Engineer: The target is a DUF6883 domain-containing protein from Alphaproteobacteria: MPVLPNIDEAVVETAKISDYLLSESHPQGSTKAQYFMRFGFDASRPEEFQAAIMLHAKHNEVTASERNRFGVKHVIEGPLETPDGRNPVVRSIWFIAENEAAPRLVTVVPIGSGRQ

The starting binder is a nanobody: EVQLVESGGGVVQPGGSLRLSCAASGFTVSTSSMYWYRQAAGIERELIAAILRGGITLYVDSVKGRFTISRDNSENTMYLQMNSLRAEDTGLYYCARYKNEDDISFDEDKIDSWGQGTLVTVSS

Computed backbone of the complex, before any changes:
Amino acid sequence: MPVLPNIDEAVVETAKISDYLLSESHPQGSTKAQYFMRFGFDASRPEEFQAAIMLHAKHNEVTASERNRFGVKHVIEGPLETPDGRNPVVRSIWFIAENEAAPRLVTVVPIGSGRQ
Amino acid sequence: EVQLVESGGGVVQPGGSLRLSCAASGFTVSTSSMYWYRQAAGIERELIAAILRGGITLYVDSVKGRFTISRDNSENTMYLQMNSLRAEDTGLYYCARYKNEDDISFDEDKIDSWGQGTLVTVSS
């Protein structure tokens, strides 16, 4: 059962949340922000989104991994627990750099209809 | 139109330093994964450093500890600070971008934008 390695040390940077994933002013991030805020996340409380991403990573299996000379990319797909309870399916991308232990969040991507 | 323009190359003695710049237009540097490649004479271009979207910085072993990749969003510019330069660092340095904000890649064939390159010569 593939689980994200070293998940208890995983890092979700607050700046990634407030400056990109929940930022309506960011040119490439605003569509994602609108999506996640529609489910009840609030940019003024980034810790709720951070916690939801951590639960998503802990509760879902790694669906793909790709090793390269810099480390390993892991892809996790599954429900994201949202404040409004609709819990859409998302894809999170994590990277564990060579010679480092902690997975770092790269991004979170809405998956189409969320029900495949 | 996406453009990447490198500058800052030159001739430097071993042990010296240079800072390369990659000025970007047509996109925001903070939203893309960006890379430095170098090409020595007679060799295929090689990836040497990356700054992933989200700020993760990565280096090949031969430059780790000597080179630092960074970006300045107010100038929309990526930098490569090169310290303790060696003769084997001589080459043409390119900046590059991978546009897919929903993934990361280290494959050269996924690069969608390249600069023209700036020459670094390390010689006595």

Where do they meet?

Analyst: All structures and binding outcomes here are computed predictions, not measurements. Numbering runs sequentially along each chain, without an antibody scheme. The binder's CDR2, CDR3 and framework cover a hydrophobic patch of target Phe70, Phe95 and Val106. CDR3 also reaches a polar area around target Tyr20, Gln28 and Lys32.

Engineer: Suppose someone swaps in p.Ile56Tyr, p.Lys99Thr and p.Ile104Val. Is that an upgrade for binding?

Analyst: Yes, a predicted upgrade. Tyr56 keeps target Arg104 and adds Ala97 and a hydrogen bond to Glu100. Thr99 reaches target Gln28, while Val104 retains target Lys73, Phe95 and Val106 and adds a backbone hydrogen bond to Asn68. The pose shifts, and no single mutation can take credit. This candidate becomes the reference, on which subsequent mutations build.

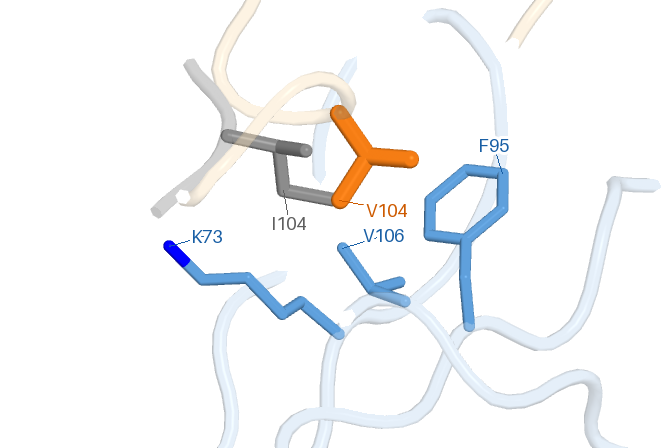
The p.Ile104Val mutation, old side chain gray and new orange, with target Lys73, Phe95 and Val106 in blue. These views use one predicted model apiece and draw its polar contacts as dashes; the text goes by what most predictions agree on, which may be fewer bonds.

Engineer: Does p.Ser105Asp compromise binding relative to the reference?

Analyst: No, it's a computed improvement, and it carries forward. Serine has no steady contact, whereas aspartate grazes target Asn68 and Lys73. A negative charge near that lysine plausibly helps.

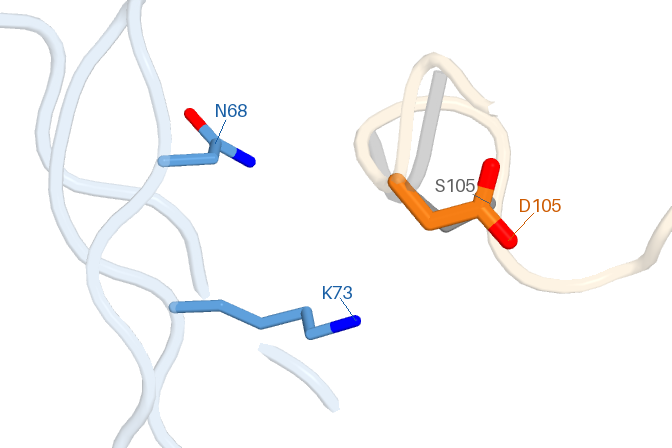
The p.Ser105Asp mutation beside target Asn68 and Lys73.

Engineer: Would you expect p.Tyr59Ile, p.Glu101Tyr and p.Asp103Trp to loosen the binder's hold?

Analyst: Yes, the modelled hold loosens greatly, and the binder cannot be placed reliably. In the reference, Glu101 forms a salt bridge with target Lys32 and hydrogen bonds with Tyr20 and Thr107. The other two positions hardly engage, so losing that acid is the likeliest cause.

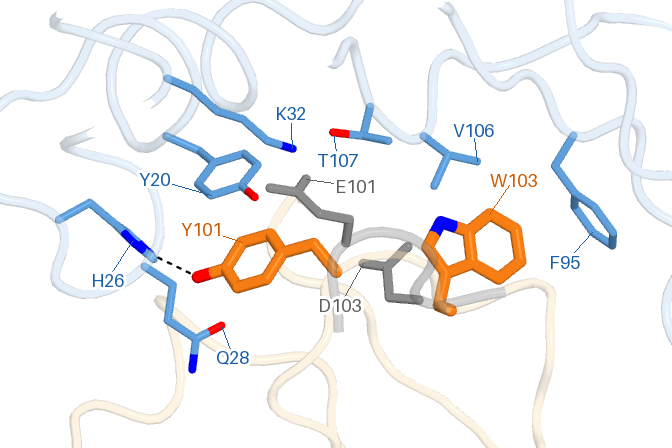
Mutations p.Glu101Tyr and p.Asp103Trp with target Tyr20, Lys32, Val106 and Thr107.

Engineer: Any binding penalty from p.Phe106Asp?

Analyst: Yes, a large predicted penalty. The binder's ring rests against target Asn68 and Phe70. Aspartate gains a salt bridge to target Arg69 but loses Phe70, suggesting that the aromatic contact is worth more.

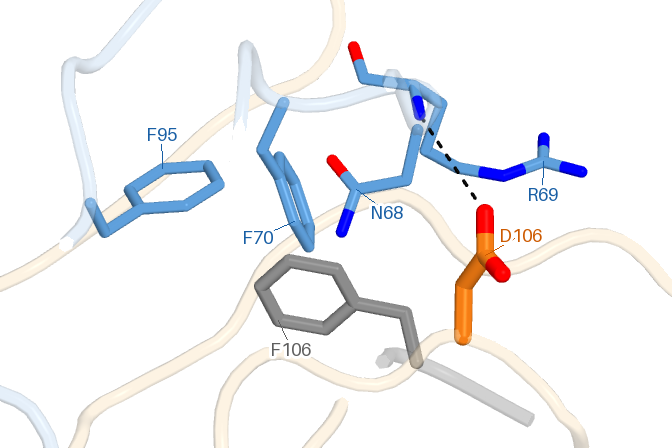
The p.Phe106Asp mutation near target Asn68, Arg69 and Phe70.

Engineer: Is the p.Gly54Thr candidate predicted to bind more strongly?

Analyst: No, it is expected to bind far more weakly. Glycine only skims target Glu13, Ala15 and Lys16. Threonine hydrogen-bonds to Glu13, but binder Arg53 loses its backbone hydrogen bond to target Lys16. A side chain here may displace the loop.

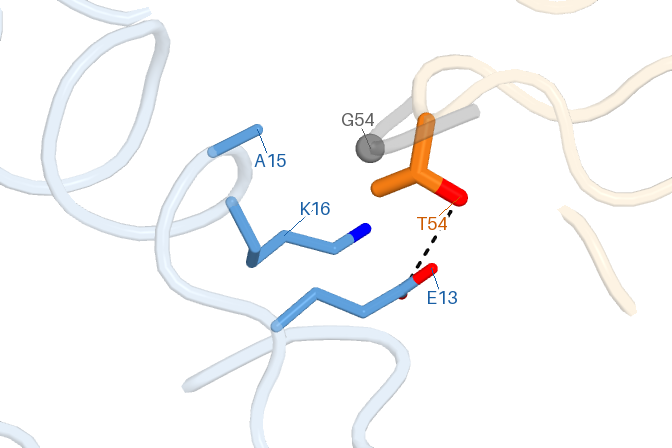
The p.Gly54Thr mutation beside target Glu13, Ala15 and Lys16.

Engineer: True or false: with p.Gly54Val, p.Leu58Ile and p.Asp105Tyr, the binder no longer binds as well as the reference.

Analyst: True, predicted binding is much poorer. Val54 leans on target Lys16, and binder Arg53 again loses its backbone bond. Ile58 keeps target Phe70 but drops Phe95, and Tyr105 removes the charge near target Lys73. Any of these could contribute.

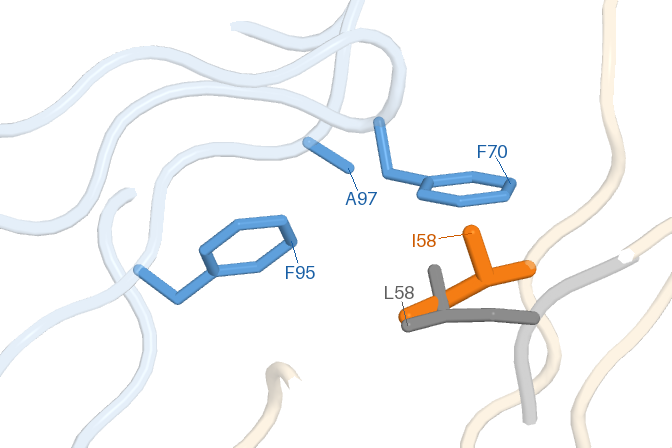
The p.Leu58Ile mutation with target Phe70, Phe95 and Ala97.

Engineer: Suppose the mutations are p.Arg53Asp, p.Glu101Tyr and p.Val104Phe. An upgrade?

Analyst: No, a steep computed downgrade. Asp53 gains a salt bridge to target Lys16 but leaves Tyr20. Tyr101 makes backbone hydrogen bonds but cannot pair charges with target Lys32, and Phe104 loses the bond to target Asn68. The new contacts apparently fail to compensate.

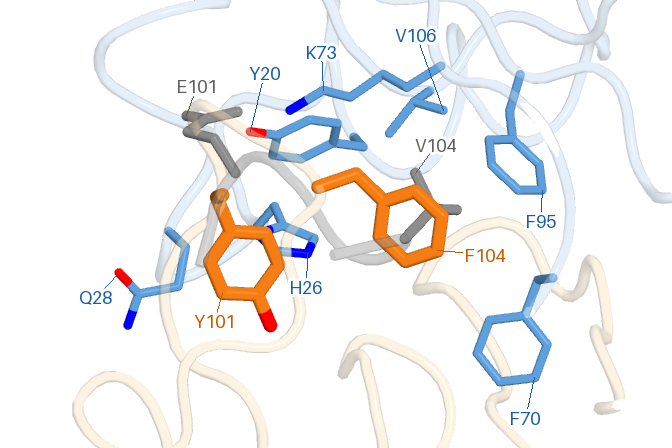
Mutations p.Glu101Tyr and p.Val104Phe with target Tyr20, Lys73, Phe95 and Val106.

Engineer: Does p.Thr99Pro compromise binding?

Analyst: Yes, in the prediction it does. Proline gives up threonine's contact with target Gln28, and its rigid backbone may also constrain CDR3.

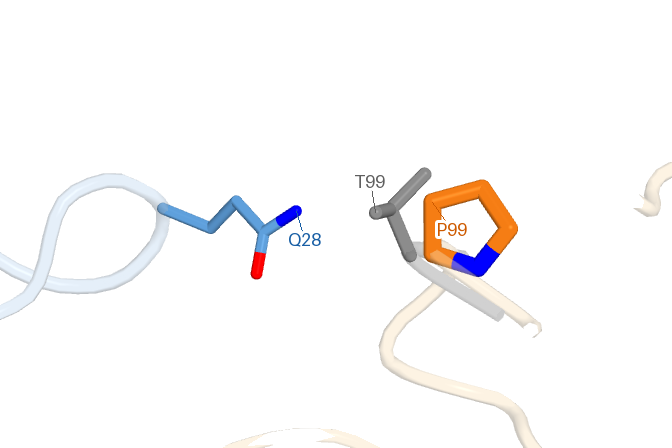
The p.Thr99Pro mutation near target Gln28.

Engineer: Would you expect p.Arg53Asn, p.Glu101Asp and p.Asp105Phe to loosen the hold?

Analyst: Yes, the predicted hold loosens sharply. Asn53 preserves arginine's contacts with target Lys16 and Tyr20, but Phe105 finds no steady partner. Asp101 cedes target Lys32 and Thr107 to binder Asp102, suggesting a rearranged loop, though the responsible mutation is unclear.

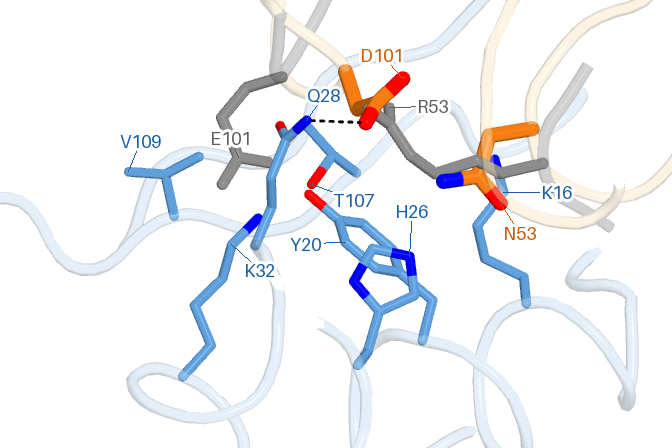
Mutations p.Glu101Asp and p.Arg53Asn with target Lys16, Tyr20, Lys32 and Thr107.

Engineer: Any penalty from p.Asp102Tyr, p.Asp103Glu and p.Val104Ile?

Analyst: Yes, a heavy one in the model. The pose shifts: Tyr102 lies near target Lys16 and Asp19, abandoning aspartate's salt bridge to target Lys73. Glu103, at a previously peripheral position, engages target Lys32, while Ile104 loses the bond to target Asn68. CDR3 seems sensitive to where its acids sit.

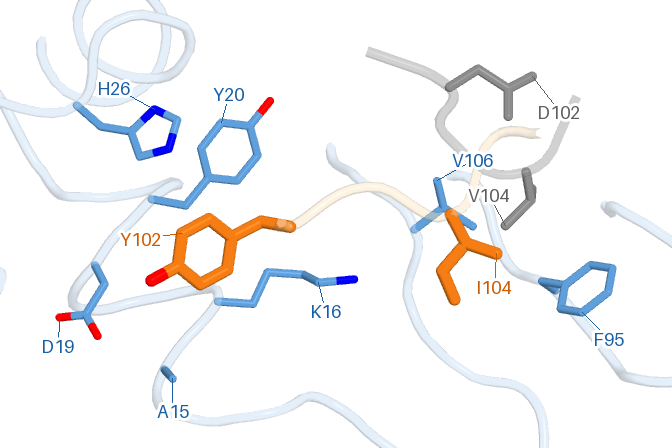
Mutations p.Val104Ile and p.Asp102Tyr with target Lys16, Asp19, Phe95 and Val106.

Engineer: Is the p.Thr99Lys candidate predicted to bind more strongly?

Analyst: No, predicted binding is weaker. Restoring the starting lysine leaves only a glancing contact with target Gln28. Together with the proline result, this suggests that threonine's fit there matters.

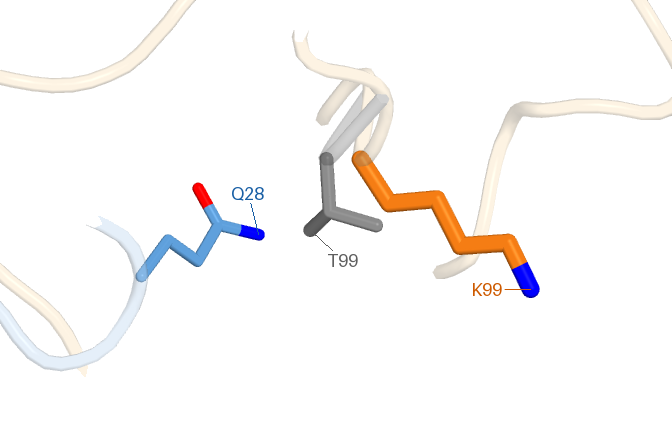
The p.Thr99Lys mutation near target Gln28.

Engineer: True or false: with p.Glu101Asp alone, the binder falls short of the reference.

Analyst: False, it is predicted to bind better and becomes the reference. Aspartate keeps the bonds to target Tyr20, Lys32 and Thr107, and nestles against Thr107 instead of Val109. Being one carbon shorter, it may hold that network with less flexibility. Its earlier poor showing therefore probably involves the accompanying mutations.

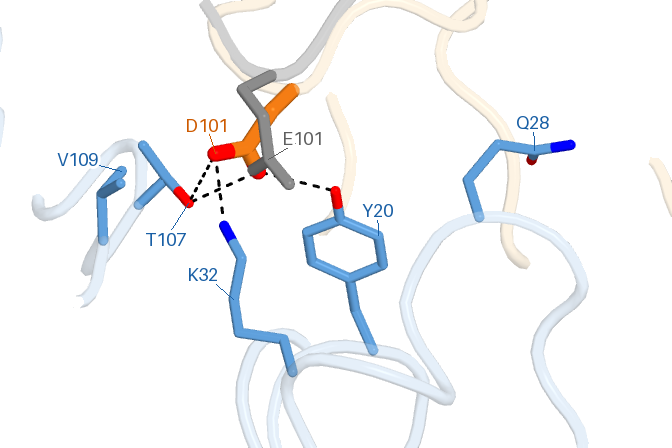
The p.Glu101Asp mutation among target Tyr20, Lys32, Thr107 and Val109.

Engineer: Suppose someone swaps in p.Asp101Trp. Would that be an upgrade?

Analyst: No, a large predicted downgrade. Tryptophan lies against target Ile93 and Thr107 but forfeits the salt bridge and hydrogen bonds. Bulk seems a poor substitute for charge here.

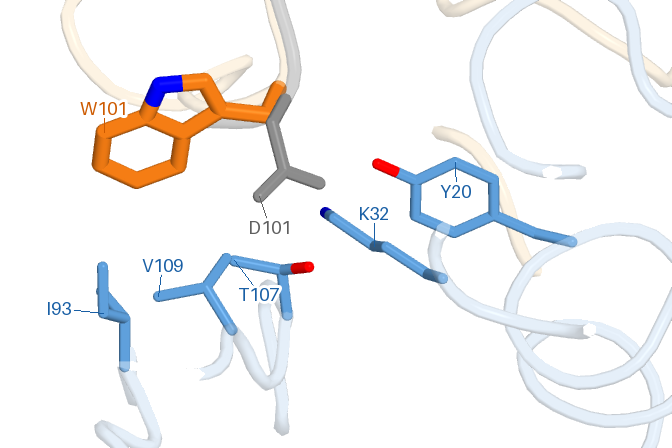
The p.Asp101Trp mutation among target Tyr20, Lys32, Ile93 and Thr107.

Engineer: Do p.Leu58Asp, p.Val104Met and p.Phe106Leu compromise binding?

Analyst: Yes, severely by prediction, with no dependable placement of the binder. The original residues together cover target Phe70, Phe95 and Val106. Adding a charge while reshaping its neighbours probably disrupts that hydrophobic cluster.

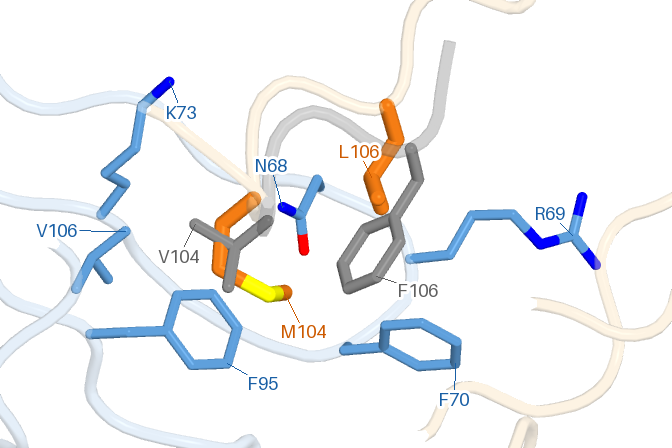
Mutations p.Val104Met and p.Phe106Leu with target Phe70, Phe95 and Val106.

Engineer: Would you expect p.Gly54Tyr to loosen the hold?

Analyst: Yes, the computed hold is far looser. Tyrosine reaches beyond glycine to target Asp19 and Tyr20, yet binder Arg53 loses its backbone bond to target Lys16. That loss accompanies every replacement tried here, suggesting there is little room for a side chain.

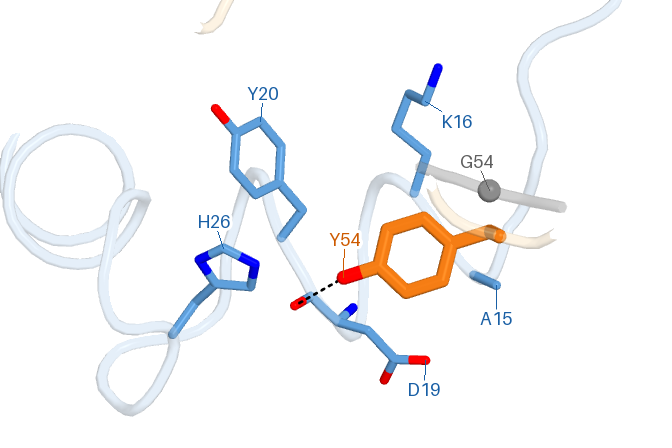
The p.Gly54Tyr mutation beside target Lys16, Asp19 and Tyr20.

Engineer: Any binding penalty from p.Tyr56Arg, p.Tyr59Phe and p.Phe106Tyr?

Analyst: Yes, a modelled penalty. Arg56 gains a salt bridge to target Glu100, but loses Ala97 and brings positive charge near target Arg104. The other two positions keep their neighbours, so repulsion is a plausible but unisolated cause.

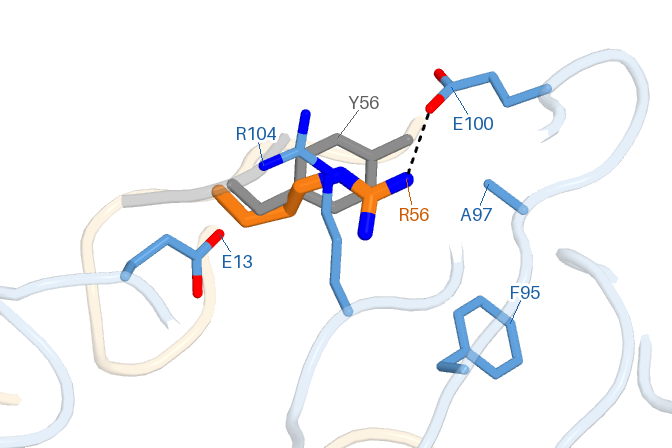
The p.Tyr56Arg mutation with target Ala97, Glu100 and Arg104.

Engineer: Is the p.Tyr56Ile candidate predicted to bind more strongly?

Analyst: No, it is expected to bind more weakly. The starting isoleucine keeps target Arg104 but trades Ala97 for Glu13. Tyrosine's broad ring may span this surface better.

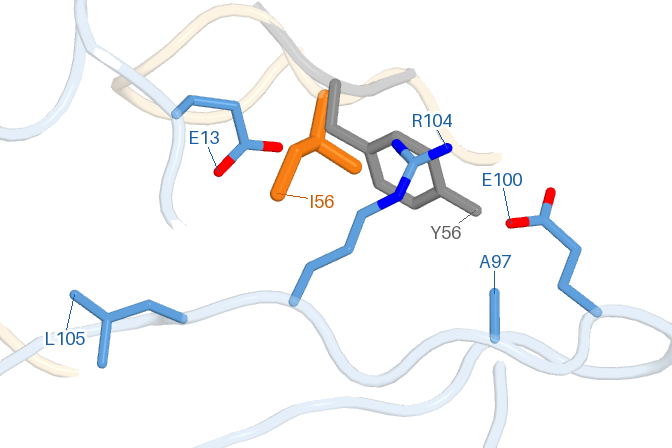
The p.Tyr56Ile mutation with target Glu13, Ala97 and Arg104.

Engineer: Which design comes out best?

Analyst: The one carrying p.Ile56Tyr, p.Lys99Thr, p.Glu101Asp, p.Ile104Val and p.Ser105Asp: EVQLVESGGGVVQPGGSLRLSCAASGFTVSTSSMYWYRQAAGIERELIAAILRGGYTLYVDSVKGRFTISRDNSENTMYLQMNSLRAEDTGLYYCARYTNDDDVDFDEDKIDSWGQGTLVTVSS

It is predicted to bind far better than the start, with a confidently modelled interface.

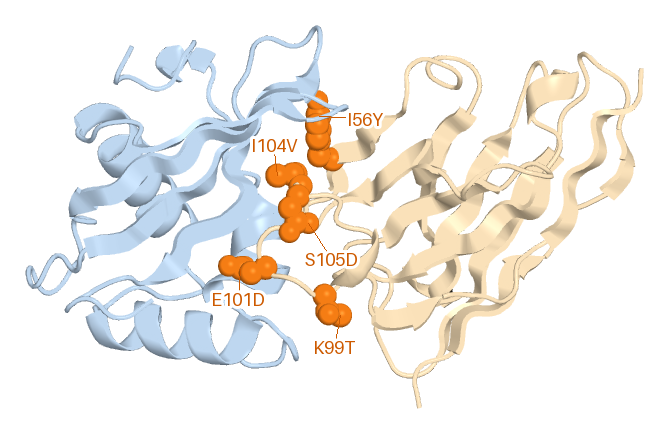
The final complex, target pale blue and binder pale orange, with side chains that differ from the start as orange spheres.

Engineer: What does this target want from a binder?

Analyst: The predictions favor hydrophobic cover for target Phe70, Phe95 and Val106, supplied by binder Leu58, Val104 and an aromatic Phe106, although valine's own contribution is never isolated. They favor a short acid at binder position 101 for target Tyr20, Lys32 and Thr107, with further acids at 102 and 105 near target Lys73. Binder Tyr56 suits target Ala97 and Arg104, and compact Thr99 suits target Gln28.

On the binder, they disfavor replacing Gly54, putting aromatics at 101 and introducing charge into the hydrophobic cluster. A new salt bridge or hydrogen bond often fails to repay the contacts it displaces.